# An antibody Fv against a basic surface of RuvA

The surface this antibody covers is built from short helices and glycine-containing loops, with lysines and arginines projecting among a few acidic and hydrophobic side chains. It belongs to RuvA of Salinibacter ruber, a subunit of the Holliday junction branch migration complex.

RuvA: MIDYVSGTLVDKTTDSALVDVNGLGYRVHVPTSTYKRLPDTDEEVTLHTYHYLREDDESLYGFATKAERTVFETMTGVSRVGPKLALSALSAMTPTELRDHVMEGDKSRLTQISGVGTKTADRLIVELRDRLADLDVLEDTSPLSGGSDARAEARADALEALTELGLSKADAERSIRQVLRDNAGIQSADELVRRALKADQE

Starting Fv: VH: QVQLQESGPGLVRPSQTLSLTCTVSGYSISSGYYWSWVRQPPGRGLEWIGYIYYSGSTDYNPSLKSRVTMLRDTSKNQFSLRLSSVTAADTAVYYCARDSYTYGSGDYYEPFDYWGQGSLVTVSS VL: DIQMTQSPSSLSASVGDRVTITCRASQSISSYLNWYQQKPGKAPKLLIYAASSLQSGVPSRFSGSGSGTDFTFTISSLQPEDIATYYCQQSYDTPLTFGQGTKVEIK

A model of the two together, with the target as the first chain:
């Protein structure tokens, strides 16, 4: 099982990335949201991957965040939802937006995803609800070049600190998400906490 | 064994509301599937009215959407149809049906696998 | 809305004859097509789902084929108990829609 690929970005298209890992070229299918975050060619990139295996098909799918991979994996487990539809969902909305619409039962918003009709939207709402409840909702909008582990750790540390300071997990996640929507480049847990507490006081 | 049975008045006056109930046995309507109403005017073809999903979510045929409400009573294992402002054009046999999914050719397909016996509703003065 | 056009509207055939009914969708519906049999005064009964898959308990003389927009239902050897109206129905998208029906009679 290939859990991630890390190497030099050799080529990219709107729906794929070719990553050279010590002489092995991995072509990785990506949603538009991940494509937009890919660095320039010849730069280093790390993608979280899902190895899709079927009797007559083998494909590698790649994502900027673990949350995106979790959404993809969870969606492809839903009846009548294949990889193409799951990539369409991630191209249309963030993992956080998808979880929120699923938790709220917002069928009209889900049907805006290409290939999702009303019956599929009903199915998504029911089947994804519990599987996405624990999804890491902290969006990472930064470029993929080399820094994703540090930013993820800073967000986890900030979430823990805010909950230790008395915010509910939901309130802390919401505050951090708001700060990051306004300031995508923050990589310090201390700065996240400081700004999230200011936002909460508003 | 799953069974569906329609019940309700057989005669409704124009402009009134048609109300039908489907009682399901052998499966809980809150545990799975889509639960549909389908109607058939005398001597005519079949028209899908709408479904209620096991989550409670509904979708209705656009041709009828402004006049249709579907509800369920999970404690009685029933789902119901209300069609308002009826006219003679609404005279039909009304069927409830389970809208199943069935695995085939590496995919899931959603036929109507169980049907009620049908209930004729006549709209007449 | 996906319109289903069924042909012919009626037919007469002898016992033992091969009977063919066609159904055309106004857009591609992949293989999301079902066939039902309806006898007078009775509810429809599912015969074929997924264009070609035989429902459990349905005799093997019934078959279906096609994908995309053009579908065919066949009774290989017509029996007296097969007198009914047959409907195709798409399950690709809502509103779910049926063909107009084909009435099959014995000569």
């Amino acid at each position: 099982m290939i859990d991630y690929v890390s190497g030099t970005l050799v080529d990219k298209t709107t729906d794929s990335a070719l990553v050279d890992v010590n002489g092995l070229g991995y072509r990785v299918h990506v949603p538009t949201s991940t494509y937009k975050r890919l660095p320039d060619t010849d730069e280093e990139v790390t993608l979280h991957t899902y190895h899709y295996l079927r009797e007559d098909d083998e494909s590698l799918y790649g994502f900027a965040t673990k949350a995106e991979r979790t959404v993809f994996e969870t969606m492809t487990g839903v009846s009548r939802v294949g990889p193409k539809l799951a990539l369409s969902a991630l191209s249309a909305m963030t993992p956080t937006e998808l979880r929120d619409h699923v938790m709220e039962g917002d069928k009209s918003r889900l049907t805006q995803i290409s290939g999702v009709g009303t019956k599929t939207a009903d199915r998504l709402i029911v089947e994804l609800r519990d599987r996405l409840a624990d999804l890491d909702v902290l969006e990472d909008t930064s470029p993929l070049s080399g820094g994703s582990d540090a930013r993820a750790e800073a967000r986890a540390d900030a979430l823990e600190a805010l909950t230790e300071l008395g915010l509910s997990k939901a309130d802390a996640e919401r505050s951090i998400r708001q700060v990051l929507r306004d300031n995508a480049g923050i990589q310090s847990a201390d700065e996240l906490v400081r700004r999230a507490l200011k936002a909460d006081q508003e | 064994q799953v069974q569906l049975q329609e019940s309700g008045p057989g005669l409704v006056r124009p402009s009134q509301t048609l109300s039908l109930t489907c009682t399901v046995s052998g499966y809980s309507i809150s545990s799975g599937y889509y639960w549909s109403w389908v109607r058939q005017p005398p001597g005519r073809g079949l028209e899908w009215i709408g479904y209620i999903y096991y989550s409670g979510s509904t979708d209705y045929n656009p041709s009828l959407k402004s006049r249709v409400t579907m509800l369920r009573d999970t404690s009685k294992n029933q789902f119901s149809l209300r069609l308002s402002s009826v006219t003679a054009a609404d005279t039909a046999v009304y069927y409830c049906a389970r809208d199943s999914y069935t695995y085939g050719s590496g995919d899931y397909y959603e036929p109507f696998d169980y049907w009620g016996q049908g209930s004729l509703v006549t709209v007449s003065s | 809305d996906i319109q289903m056009t069924q042909s012919p509207s009626s037919l007469s055939a002898s016992v033992g004859d091969r009977v063919t009914i066609t159904c055309r969708a106004s857009q591609s519906i992949s293989s999301y097509l079902n066939w039902y049999q309806q006898k007078p005064g009775k509810a429809p009964k599912l015969l074929i789902y997924a264009a070609s898959s035989l429902q459990s308990g349905v005799p093997s003389r019934f078959s279906g084929s096609g994908s995309g927009t053009d579908f065919t239902f066949t009774i290989s050897s017509l029996q007296p108990e097969d007198i009914a109206t047959y409907y195709c129905q798409q399950s690709y998208d809502t509103p779910l829609t049926f063909g107009q029906g084909t009435k099959v009679e014995i000569k």

All structures and outcomes here are computed predictions, plausible but untested by experiment. Numbering is sequential along each chain, with no antibody scheme applied. Antibody residues are marked heavy or light; the rest are RuvA's.

## The charged centre at Lys119

The starting design is the first incumbent. Its heavy Asp99 and Glu110 form salt bridges with RuvA's Lys119, while heavy Tyr34 and Tyr51 lie against that lysine.

Heavy Y34N+E110Y makes the modelled interaction far weaker. The edits remove a ring beside Lys119 and a carboxylate shared by Lys119 and Arg123. Either loss could matter, but the candidate finds no reliable placement from which to judge.

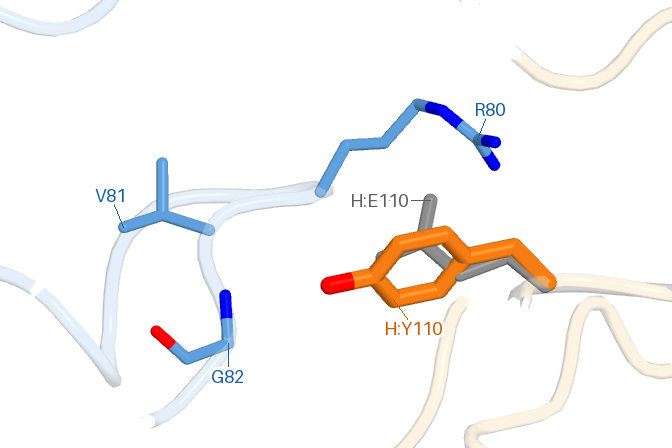
Heavy E110Y near RuvA's Arg80, Val81 and Gly82, with the old binder overlaid on the new pose, the old side chain gray, the new orange and the target blue. These views use one predicted model apiece and draw its polar contacts as dashes; the description keeps to bonds found in a majority of the models.

With heavy Y33D+E110N, the modelled interaction probably weakens. Heavy Tyr33 has no stable contact to lose, so suspicion falls on the missing charge at heavy 110, although the edits are not separated and the new pose is uncertain. The incumbent stays.

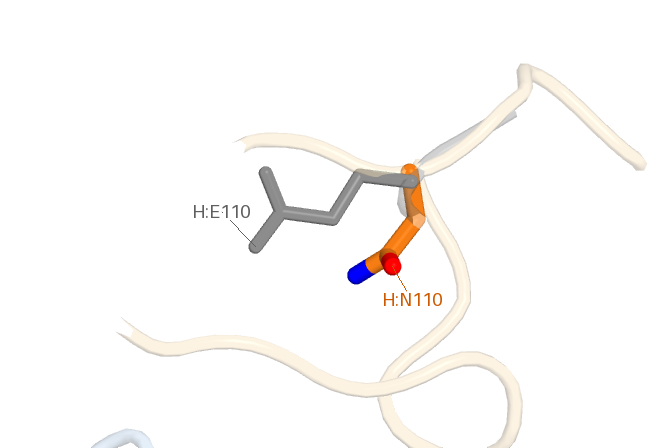
Heavy E110N, with the old binder overlaid on the new pose.

## The heavy-chain loops

Heavy D59T+T102Y+G104T gives a far stronger modelled interaction and becomes the incumbent. In CDR-H2, heavy Asp59 rests on Thr118, whereas its replacement just grazes Asp122; removing an acid near another acid may help. Neither edited CDR-H3 position holds a contact before or after.

Their neighbours change partners. Heavy Tyr53 trades Asp122 for packing and a hydrogen bond with Glu127, and heavy Tyr103 reaches Arg54, while heavy Tyr51 loses its bond to Asp122 and heavy Tyr54 leaves Val126. The gain may come from this reseating, but no single edit can claim it.

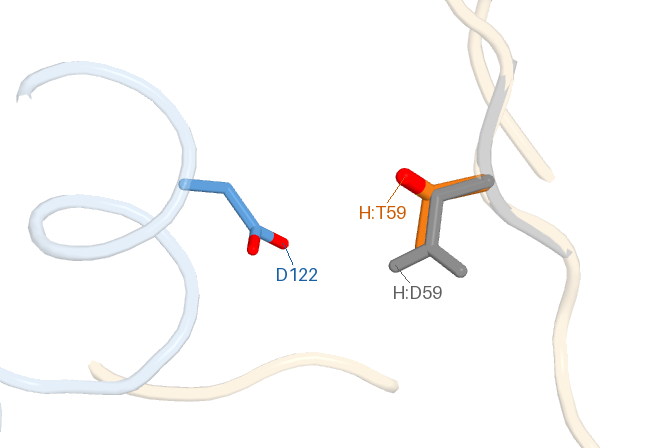
Heavy D59T beside RuvA's Asp122, with the old binder overlaid on the new pose.

Heavy S105K probably weakens the modelled interaction and is dropped. Both side chains at this CDR-H3 position only brush Lys84, so repulsion between the lysines is a possible cause.

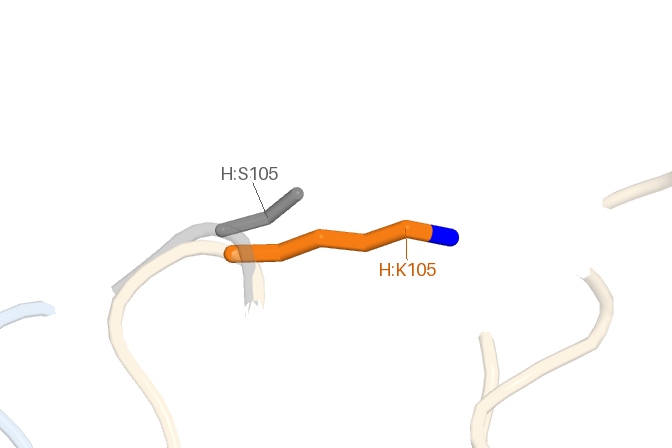
Heavy S105K in close-up.

Heavy G32D leaves the modelled interaction about the same. The CDR-H1 aspartate forms a salt bridge with Arg80 where glycine has no lasting contact, but that may only repay the cost of stripping water from the charges. The edit is not kept.

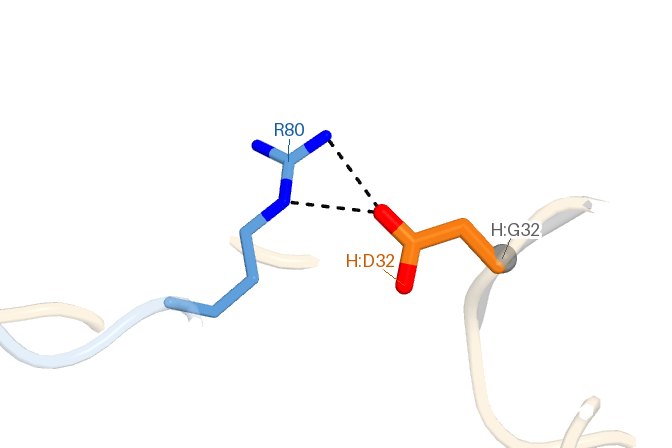
Heavy G32D with RuvA's Arg80.

## Both chains around Gly115 to Arg123

Light Y32W strengthens the modelled interaction slightly and joins the incumbent. The CDR-L1 tyrosine skims Gly115 and Thr120; tryptophan does likewise and also reaches the edge of Arg123. The larger ring perhaps covers a little more surface.

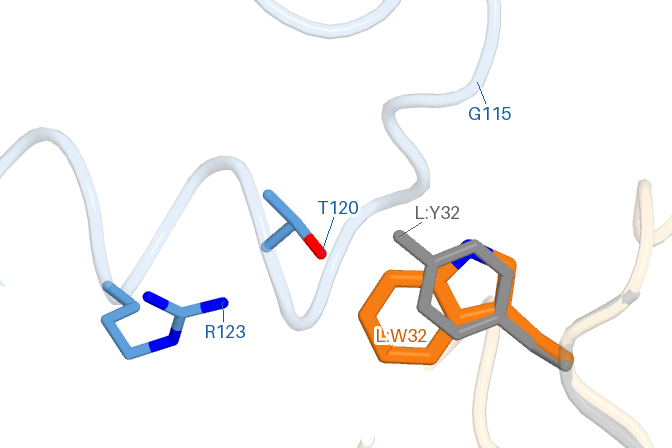
Light Y32W with RuvA's Gly115, Thr120 and Arg123.

After heavy E110D + light T94Y, the modelled interaction is essentially unchanged, and the incumbent stands. The shorter acid keeps the salt bridges to Lys119 and Arg123, suggesting that charge matters more than length. The CDR-L3 tyrosine adds packing and a hydrogen bond at Asp122 but gives up threonine's side-chain bond to Thr118. Elsewhere, contacts are both gained and lost.

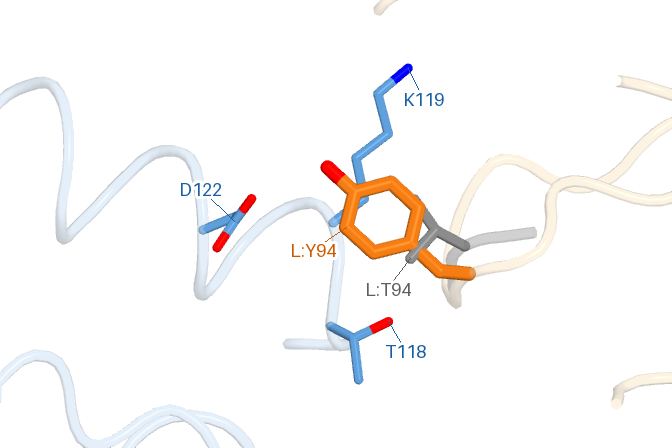
Light T94Y with RuvA's Thr118, Lys119 and Asp122.

The candidate heavy G32D+S55R + light S91H+T94Y has a far weaker modelled interaction and is discarded. It yields no dependable pose, so contacts cannot explain the result. Light Ser91 sits just within reach of Lys119, where histidine might crowd the site, but that edit is not isolated.

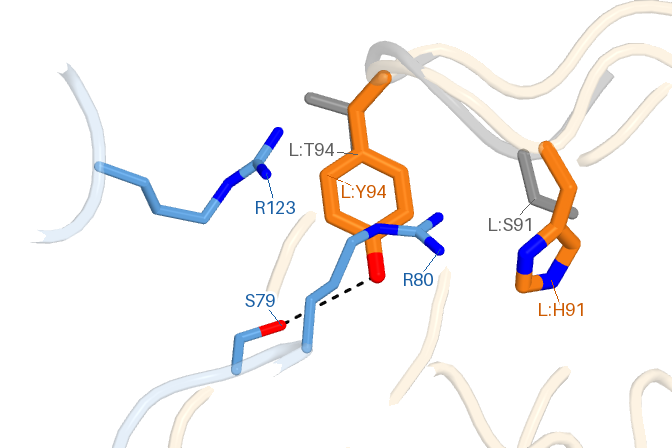
Light S91H+T94Y with RuvA's Ser79, Arg80 and Arg123, the old binder overlaid on the new pose.

Heavy Y34S+Y108W + light D93H also weakens the modelled interaction greatly and is rejected. Heavy Ser34 offers Lys119 a hydrogen bond in place of ring packing. Heavy Trp108 loses tyrosine's bond to Arg54 and shifts toward Ser79, while light His93 keeps the bond to the Thr118 backbone. Heavy Tyr53 returns from Glu127 to Asp122 and heavy Tyr103 leaves Arg54, so undoing the earlier reseating may be part of the cost.

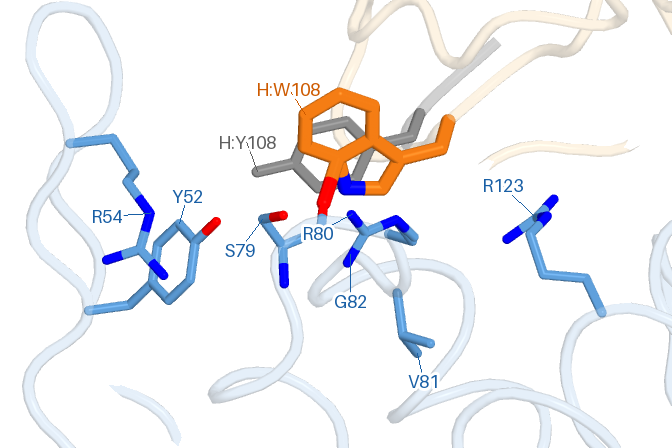
Heavy Y108W among RuvA residues including Arg54, Ser79, Arg80 and Val81.

Light T94Y alone makes no real difference to the modelled interaction and is not adopted. Tyrosine again exchanges a side-chain bond to Thr118 for one to Asp122, while packing is lost between heavy Tyr51 and Lys119 and between heavy Tyr53 and Arg123. The changes appear to cancel.

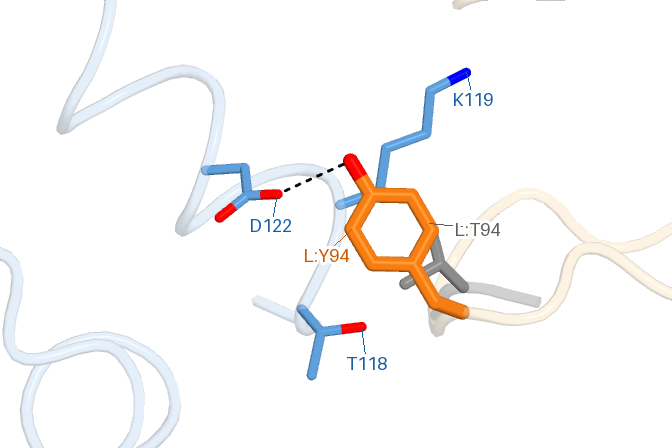
Light T94Y beside RuvA's Thr118, Lys119 and Asp122.

## The Arg80 loop and the Glu127 edge

With heavy Y101W + light W32Y, the modelled interaction holds level. Either ring at heavy 101 lies against Arg80, and the light-chain reversion gives up only a glancing contact with Arg123. Small effects could offset each other; the incumbent retains heavy Tyr101 and light Trp32.

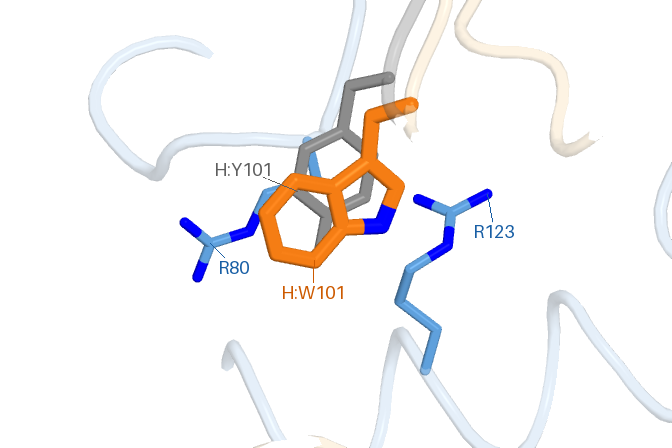
Heavy Y101W with RuvA's Arg80 and Arg123.

Heavy G32D+S55R+S105G+E110D+P111A makes the modelled interaction slightly stronger, and all five edits carry forward. Where heavy Ser55 only grazes Val126, arginine packs against it and pairs with Glu127, although heavy Tyr54 loses its packing there. Heavy Asp32 bridges to Arg80, and heavy Asp110 preserves both central salt bridges. Heavy Gly105 still brushes Lys84, and heavy 111 remains without a stable contact. Better charge matching at the rim is a reasonable inference, though heavy G32D alone is neutral.

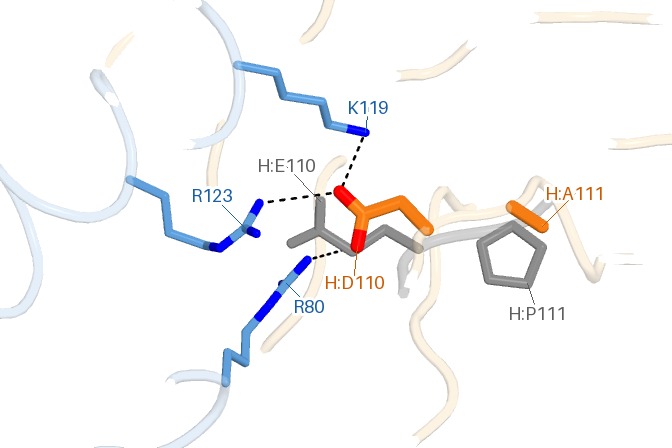
Heavy E110D+P111A with RuvA's Arg80, Lys119 and Arg123.

## CDR-H3, CDR-L3 and the glycine loops

Heavy D107Y + light Y92V weakens the modelled interaction, leaving the incumbent in place. Heavy Tyr107 packs against Lys84 and Leu85 but lacks aspartate's hydrogen bond to the Leu85 backbone, near a helix start where an acid is generally well suited. Light Val92 keeps the main-chain bonds to Thr118 and Lys119 but no longer covers Gly115, Val116 and Gly117. Heavy Asp110 also loses its bridge to Arg123. Any of these could contribute.

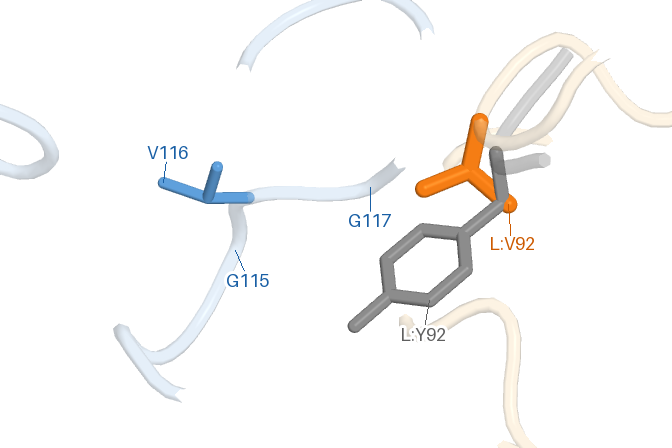
Light Y92V with RuvA's Gly115, Val116 and Gly117.

With heavy Y51Q+Y103V + light Y92D, the modelled interaction becomes far weaker, and the candidate is set aside. Heavy Gln51 loses hold of Lys119, heavy Val103 meets Arg80 instead of Arg54, Asp57 and Pro83, and light Asp92 retains only a backbone bond to Lys119. The whole pose shifts, plausibly because three aromatic supports go at once.

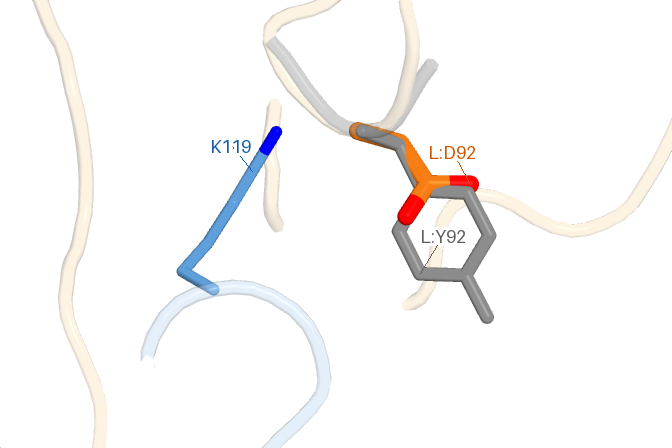
Light Y92D near RuvA's Lys119, with the old binder overlaid on the new pose.

## The whole interface

The best design carries heavy G32D+S55R+D59T+T102Y+G104T+S105G+E110D+P111A + light Y32W. Its modelled interaction is far stronger than the starting design's, and its interface is confidently predicted.

Final Fv: VH: QVQLQESGPGLVRPSQTLSLTCTVSGYSISSDYYWSWVRQPPGRGLEWIGYIYYRGSTTYNPSLKSRVTMLRDTSKNQFSLRLSSVTAADTAVYYCARDSYYYTGGDYYDAFDYWGQGSLVTVSS VL: DIQMTQSPSSLSASVGDRVTITCRASQSISSWLNWYQQKPGKAPKLLIYAASSLQSGVPSRFSGSGSGTDFTFTISSLQPEDIATYYCQQSYDTPLTFGQGTKVEIK

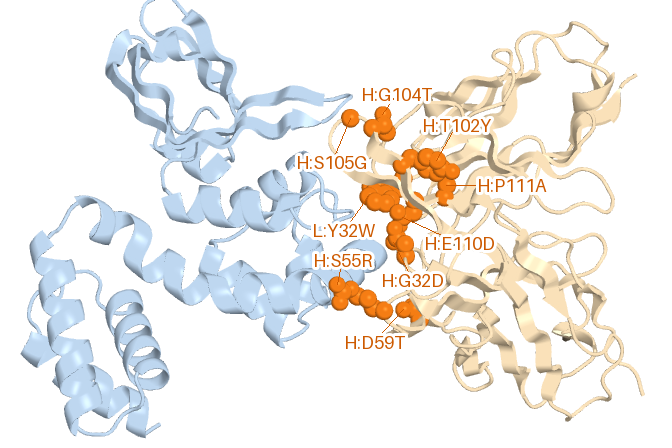
The final complex, with RuvA pale blue, the Fv pale orange and side chains that differ from the start as orange spheres.

The predictions favor enclosing RuvA's Lys119 with acids at heavy 99 and 110 and tyrosines at heavy 34 and 51. Either aspartate or glutamate serves at heavy 110, where it also engages Arg123. Around this centre they favor rings that both pack and hydrogen-bond: heavy Tyr53 at Glu127, heavy Tyr103 at Arg54 and Asp57, heavy Tyr108 along the Arg80 loop, and light Tyr92 over the Gly115 loop. Heavy Asp107 suits the exposed backbone at Leu85.

The largest predicted gain comes with heavy Thr59, Tyr102 and Thr104 together, so they are best kept as a set. Light Trp32 adds a little, as does the group of edits containing heavy Asp32 and Arg55. The predictions argue against combinations that neutralize heavy 110 or shrink the contacting tyrosines, and more tentatively against lysine at heavy 105. An extra salt bridge or hydrogen bond at the rim does not by itself ensure a stronger modelled interaction.